Client: The target is a bacterial DUF86 domain-containing protein: MRSEITDLALRDILHHIDLATEFVANTDLVVFKNDLRTLYAVTRCLEIISEASRRVANDVKIRHPSIGWRQIAAAGNVYRHDYEDVAAQMVWDTVHRALPALRAAVSRELADKLQSPVPPHTHRGTPPPPVDG

The starting nanobody, numbered sequentially along its chain, is: QVQLQESGGGLVQPGGSLRLSCAASGRTDGPLAMSWFRQAPGKEREFVAVALVIFDLTFYADSVQGRFTVSRDDAKNTVYLQMNSLKPEDTAVYYCAIDLSVSADDVFKYWGQGTQVTVSS

This is the structural model for those sequences.
């Protein structure tokens, strides 16, 4: 049974992946590099994803070994100061090349939550319905 | 603790090529990025290239894009910088660096001692 903290973290990750993807929809890298407002918004989404990944329980992370959970949790530190000249490219490629696999893992875990048994000390009668998306 | 040792620097004519190597030794668990920076006399250290470990992605400063290639050999804990079409403005001390994740909250950057690259007639 996953904790409530992990469930909230997974939902935060999913939500901000979808926001980051939406923010760069219908644009290209050249336009993105010159759109500071959008760059900051997407970067903030990545920071929130990074922070939320730290709250995901280890048993979830073990089920998805192809995801670089440690690197995702530390991603904000890599973007700081030393790589600012290429930050837009790093943010762009993270959204397009890294987030889809994370999204798939998070979505699978959230679907499994709806199938989980009721906790022993909190009786709710029937299991909750499947997550609508 | 981590030690980085650069090699491959030297004197080359404009248009020439050099390949820098940087071998990491010691406790190298949890690498996030391996990178190259350079510092010309009287200038601040500047970014050249980075290889991100998790996504196998590489990024370059605009001034070297298309001329330099960064690559990694994970078995040897080594990062390379292939420098082609060298120009006098590439003259600098080149440093390698590694970003290591010690914990989810702690990332440390370790630096090599530098290797001189001189591009002149």
């Amino acid at each position: 049974m996953r904790s409530e903290i992990t469930d909230l973290a997974l939902r935060d990750i999913l939500h901000h992946i979808d926001l980051a993807t939406e923010f760069v929809a219908n644009t290209d890298l050249v336009v993105f590099k010159n759109d500071l407002r959008t760059l900051y918004a997407v970067t903030r989404c990545l920071e929130i994803i990074s922070e939320a990944s730290r709250r995901v329980a280890n048993d979830v992370k073990i089920r998805h070994p192809s995801i670089g959970w440690r690197q995702i949790a530390a991603a904000g530190n890599v973007y700081r100061h030393d790589y600012e000249d290429v930050a837009a490219q790093m943010v762009w490629d993270t959204v397009h090349r890294a987030l889809p696999a994370l999204r798939a893992a998070v979505s699978r875990e959230l679907a499994d939550k709806l199938q989980s048994p009721v906790p022993p000390h909190t009786h709710r009668g029937t299991p909750p319905p499947p997550v609508d998306g | 603790q981590v030690q980085l040792q650069e090699s491959g620097g030297g004197l080359v004519q404009p248009g020439g090529s050099l390949r820098l190597s940087c071998a990491a030794s010691g406790r190298t668990d949890g690498p996030l990025a391996m990178s190259w920076f350079r510092q010309a006399p009287g200038k601040e250290r500047e970014f050249v290239a980075v290889a991100l470990v998790i996504f196998d992605l590489t990024f370059y400063a605009d001034s070297v894009q298309g001329r330099f290639t960064v690559s990694r050999d994970d078995a040897k804990n080594t990062v390379y910088l292939q420098m082609n079409s060298l120009k006098p403005e590439d003259t600098a001390v080149y440093y390698c660096a590694i970003d290591l994740s010690v914990s989810a909250d702690d990332v440390f950057k370790y630096w090599g001692q530098g290797t001189q690259v001189t591009v002149s007639s």

Consultant: Every structure and binding effect discussed here is computed rather than measured.

Client: In what direction, if any, would I54V with A104P move predicted binding?

Consultant: Neither way. In the binder's CDR2, valine keeps isoleucine's packing against target Q71. In CDR3, A104 only grazes target R54, A73 and A74, whereas proline makes a backbone hydrogen bond to R54. Binder F55 also picks up target I72. These additions bring no net gain, so the starting sequence remains the working design.

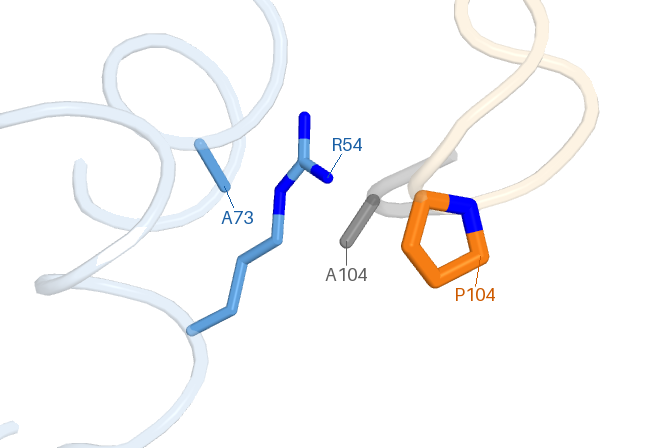
A104P near target R54 and A73, with the old side chain gray, the new one orange and target residues blue. The close-ups each come from a single predicted structure, whose polar contacts are dashed; only those that persist from model to model count as bonds in the text.

Client: Does predicted binding rise after I54F with F55M?

Consultant: No, it stays flat. Binder F54 keeps target Q71 and reaches A75, while its neighbour trades phenylalanine's contact with target A98 for methionine's with T94. This helical surface seems to accept different hydrophobic shapes.

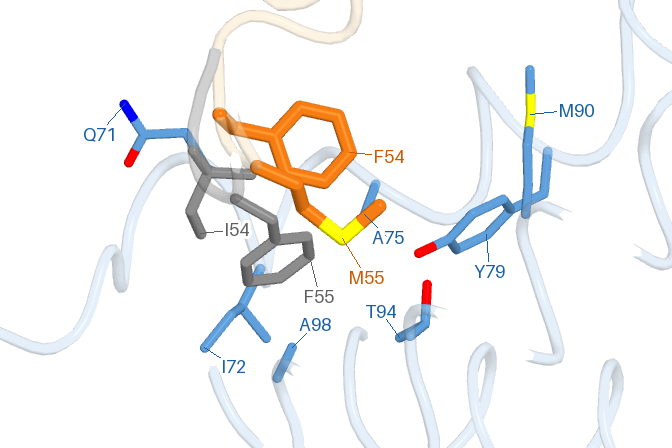
I54F and F55M with target residues including Q71, A75, T94 and A98.

Client: What is the expected affinity change for I54Y?

Consultant: None to speak of. Tyrosine still rests on target Q71 and adds G68. There is apparently room for a ring here, but no reward for one.

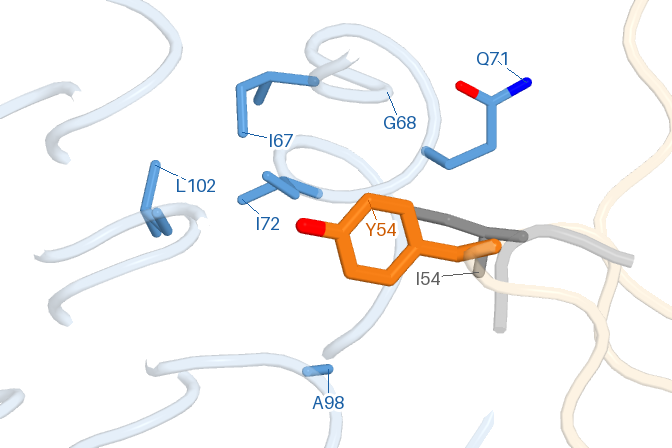
I54Y with target residues including G68, Q71 and I72.

Client: How does S101M affect the modelled bound state?

Consultant: It is essentially unaltered. This CDR3 serine makes a backbone hydrogen bond to target R70, and methionine instead lies against R70 and A74. The packing may simply offset the lost bond.

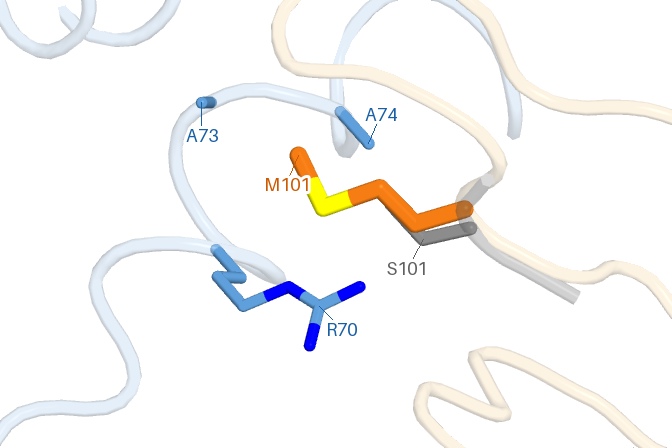
S101M beside target R70, A73 and A74.

Client: How does P31I with D105E stack up against the working design on predicted binding?

Consultant: Roughly level. In CDR1, P31 only brushes target Q71, and isoleucine finds no lasting contact. In CDR3, the longer E105 gives up aspartate's salt bridge to target R54, packing against that arginine and making a backbone hydrogen bond to target N77. Binder D99 also gains packing on target Y83. The salt bridge looks replaceable.

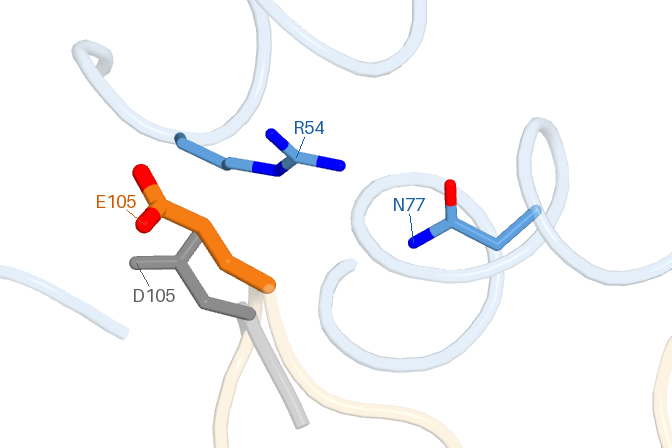
D105E beside target R54 and N77.

Client: Which way would D99F with K109V move predicted binding?

Consultant: Downward. Both CDR3 residues normally hydrogen-bond to target Y83, and K109 also packs against and forms a salt bridge with target D82. Hydrophobic side chains cannot supply those polar bonds, which is a plausible cause. The variant has no reliable pose, however, and this round cannot separate the mutations. Neither is kept.

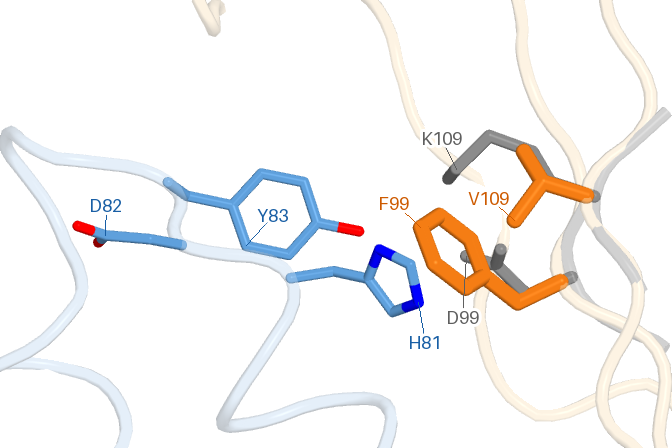
D99F and K109V by target H81, D82 and Y83.

Client: Does S103L raise predicted binding?

Consultant: No, it holds steady. Neither serine nor leucine at this CDR3 position stays in touch with the target, though binder D105 gains a backbone hydrogen bond to target N77. A greasier side chain presumably offers little without a surface to bury against.

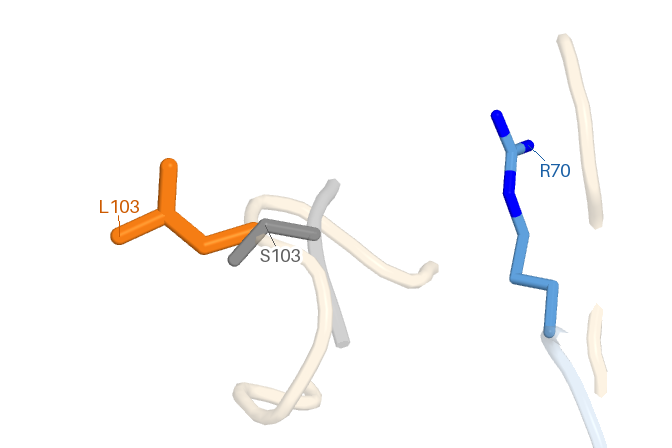
S103L with target R70.

Client: What affinity change is expected from G30S with D105H?

Consultant: Hardly any. In CDR1, serine turns glycine's glancing contact with target R70 into a hydrogen bond. Histidine loses the salt bridge of binder D105 and only skims target R54 and N77. A gain may cancel a loss, or neither may matter much.

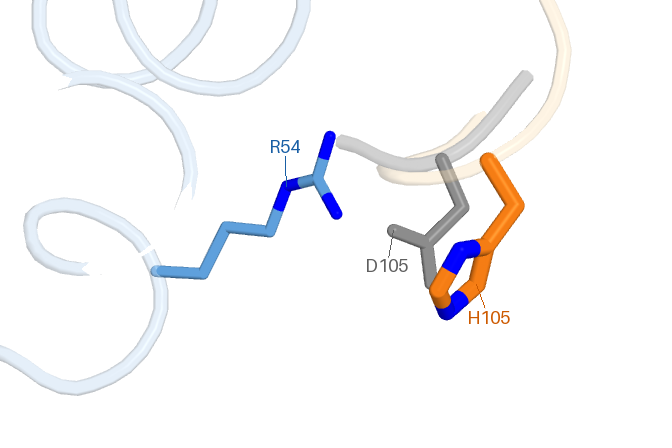
D105H beside target R54.

Client: How would you characterise the impact of F55R with K109R on the modelled bound state?

Consultant: It is severely destabilised, and no trustworthy pose emerges. F55R puts a charge where a ring lay on target A98. K109R keeps its charge, but the broad guanidinium group may not fit where lysine's compact tip meets target D82 and Y83. Either or both could be responsible, and both are dropped.

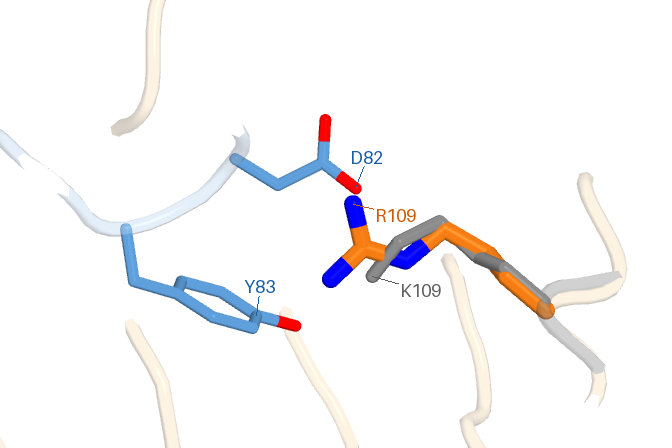
K109R near target D82 and Y83, with the variant laid onto the working design's pose.

Client: How does F55K compare with the working design on predicted binding?

Consultant: About even. The ring's packing on target A98 goes, and lysine just brushes target R97. Binder position 55 therefore tolerates a positive charge. That shifts suspicion for the previous round toward K109R, although lysine is an imperfect stand-in for arginine.

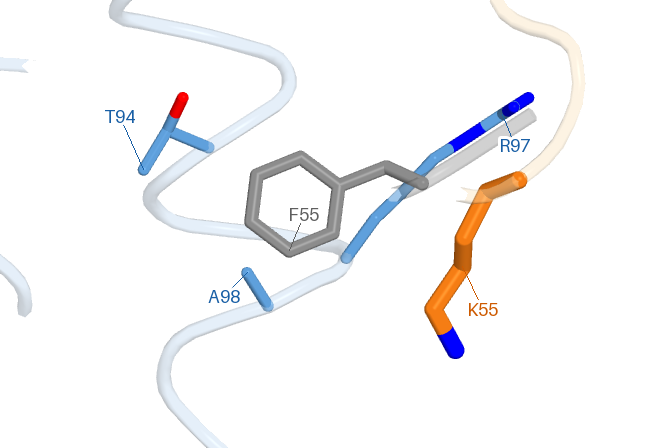
F55K near target T94, R97 and A98.

Client: In what direction would I54V alone move predicted binding?

Consultant: It stays put. Valine is shorter by a carbon yet still packs against target Q71. Together with the first round, this suggests that A104P is close to neutral too.

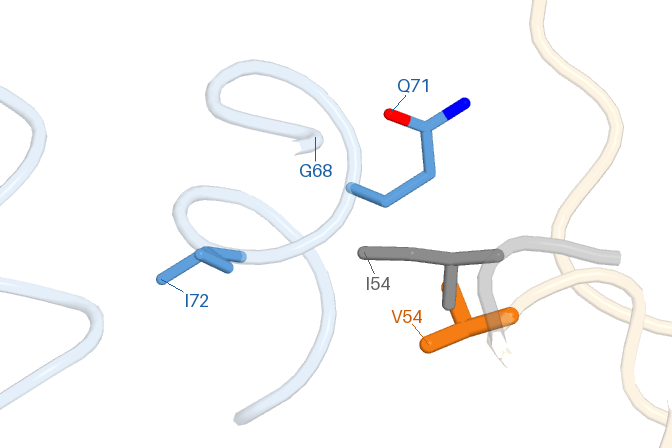
I54V beside target G68, Q71 and I72.

Client: Does predicted binding rise after S103R?

Consultant: No, it is much the same. Arginine, like serine, finds no stable partner on the target. Binder D105 loses its salt bridge to target R54 without evident cost, another sign that this pairing is dispensable.

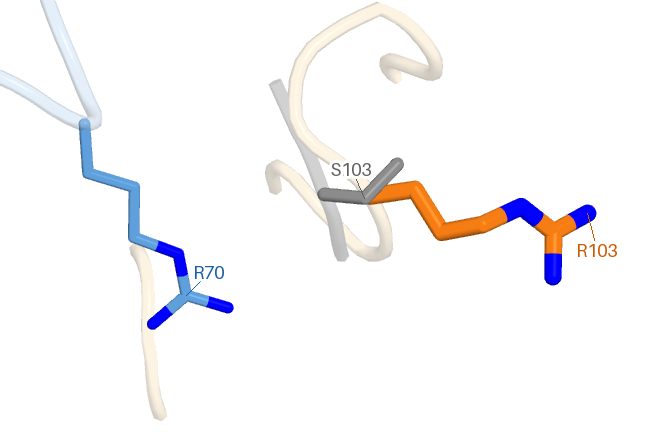
S103R with target R70.

Client: What is the expected affinity change for D99W?

Consultant: A decrease. Tryptophan removes the carboxylate that hydrogen-bonds to target Y83 and adds considerable bulk. With no dependable pose, I cannot say which matters more. This mutation does stand alone, so binder position 99 is sensitive in its own right, consistent with the earlier loss involving D99F.

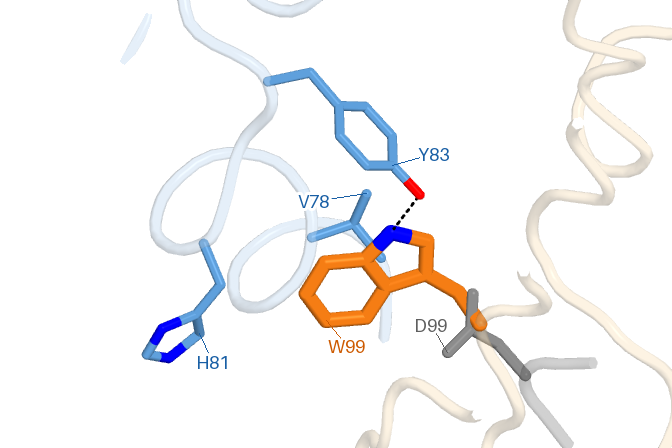
D99W by target V78, H81 and Y83.

Client: What does S35R do to the modelled bound state?

Consultant: It destabilises it greatly. Binder S35, in CDR1, both packs against and hydrogen-bonds to target Y83, which is also surrounded by binder F37, F47, V50, D99 and K109. The variant cannot be placed with confidence, but a long, charged arginine probably crowds the space that the tyrosine needs.

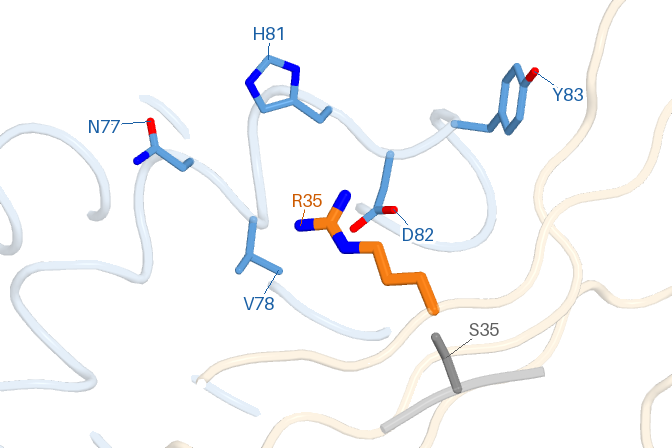
S35R with target N77, V78, H81, D82 and Y83.

Client: How does I54L with A104D stack up against the working design on predicted binding?

Consultant: Ahead of it, so both mutations are carried forward. Leucine keeps target Q71 and adds I72. Aspartate replaces alanine's faint contacts with packing and a backbone hydrogen bond to target R54. Elsewhere, binder V53 meets target Q71 and binder D105 makes a backbone hydrogen bond to target N77, while binder S101 loses its bond to target R70.

Leucine's branching may fit the helix better, and a negative charge may suit the nearby arginine, though D104 shows no salt bridge. Proline makes a backbone bond to the same residue without benefit, so that alone is an unlikely explanation. Neither mutation can be credited separately.

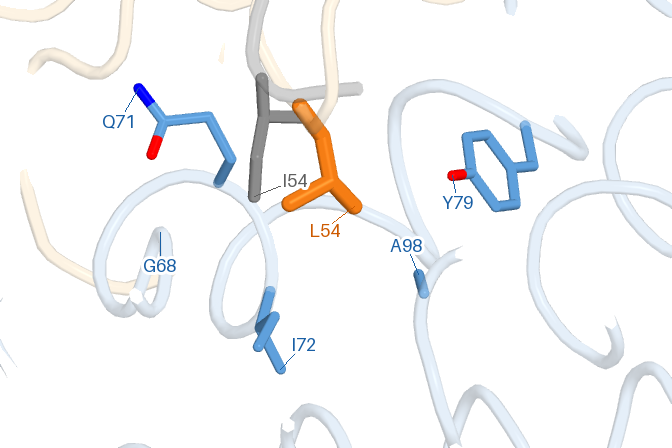
I54L with target residues including Q71, I72 and A98.

Client: Which way would L57M move predicted binding?

Consultant: Sharply upward, and it joins the working design. This CDR2 position packs against target D93 and R97 both before and after, so its own contacts do not explain the gain. Its neighbours do change: binder L54 reaches target A98, and binder F55 makes a backbone hydrogen bond to target R97. Flexible, unbranched methionine may let the loop settle more closely against that helix.

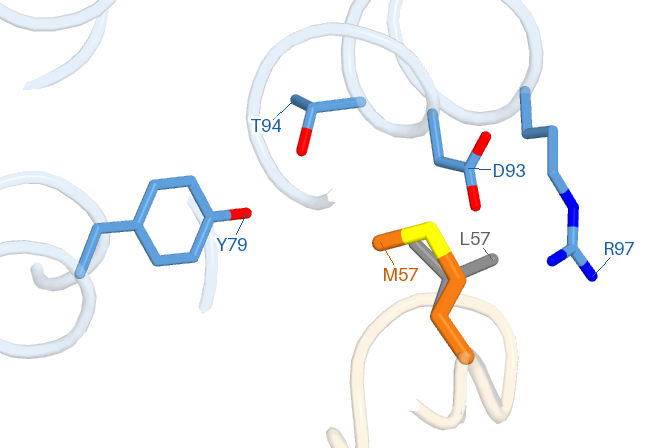
L57M with target Y79, D93, T94 and R97.

Client: Does predicted binding rise after A33Y?

Consultant: No, it falls steeply. Binder A33, in CDR1, sits just within reach of target V78 and Y83. Tyrosine extends to target M90, but binder L32 loses target V78, binder L52 loses target Y79, and binder V53 loses target Q71. The ring appears to wedge the surfaces apart, and the mutation is discarded.

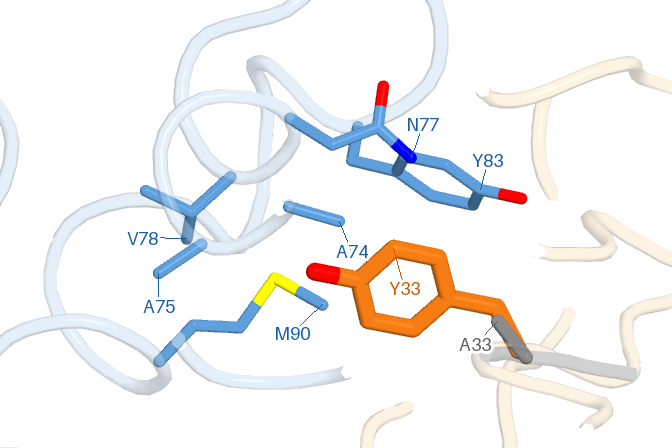
A33Y with target residues including V78, Y83 and M90.

Client: What is the expected affinity change for D29T with A33D?

Consultant: A large decrease. In CDR1, threonine grazes target R70 just as aspartate does. D33 leaves alanine's spot by target V78 and Y83 and only skirts Q71. Binder P31 loses a backbone hydrogen bond to target Q71, and binder L32 comes off target Q71 and A74. A charge beside that hydrophobic patch is the likelier culprit, given that position 33 also rejects tyrosine, but D29T cannot be cleared. Neither is kept.

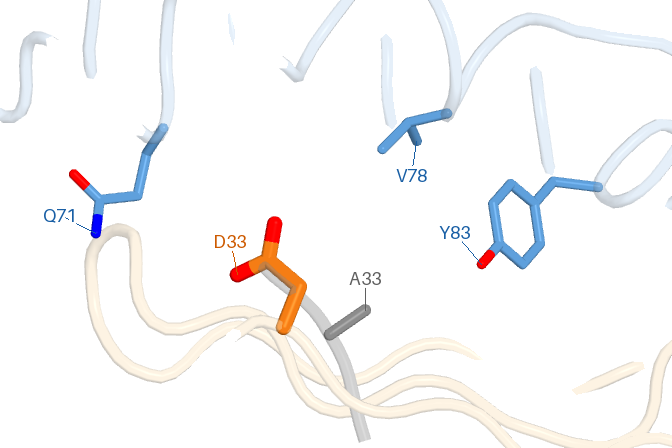
A33D near target Q71, V78 and Y83.

Client: Which design comes out best overall?

Consultant: The one carrying I54L, A104D and L57M. Its predicted binding is far better than that of the start, with moderate confidence in the modelled interface. Its sequence is: QVQLQESGGGLVQPGGSLRLSCAASGRTDGPLAMSWFRQAPGKEREFVAVALVLFDMTFYADSVQGRFTVSRDDAKNTVYLQMNSLKPEDTAVYYCAIDLSVSDDDVFKYWGQGTQVTVSS

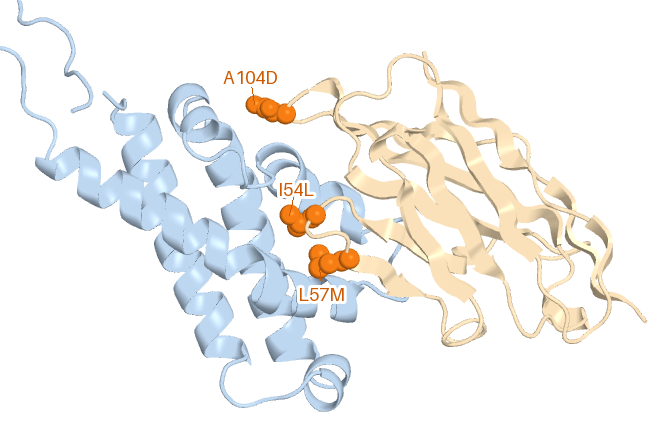
The whole final complex, with the target pale blue, the binder pale orange and side chains that differ from the start as orange spheres.

Client: What does this target want from a binder?

Consultant: The predictions favor, above all, a close-fitting pocket for target Y83. Binder F37, F47 and V50 provide hydrophobic walls, while small, polar S35, acidic D99 and basic K109 provide hydrogen bonds, with K109 also pairing with target D82. Every variant that alters one of those polar residues fares worse, though K109 never changes alone. Nearby, binder position 33 is best left small and uncharged, so that L32 can lie on target Q71, A74 and V78.

Along the target's helices, the predictions favor hydrophobic packing from the binder: L54 by target Q71, F59 across target V86, Q89, M90 and D93, and especially M57 against target D93 and R97. Binder D104 by target R54 is worth keeping alongside L54, since their benefit appears as a pair.

Binder positions 55, 101, 103 and 105 tolerate varied side chains without evident reward. The things to avoid are bulk at binder positions 33, 35 and 99, probably charge at 33, and any trade of the polar bonds around target Y83 for extra hydrophobic surface.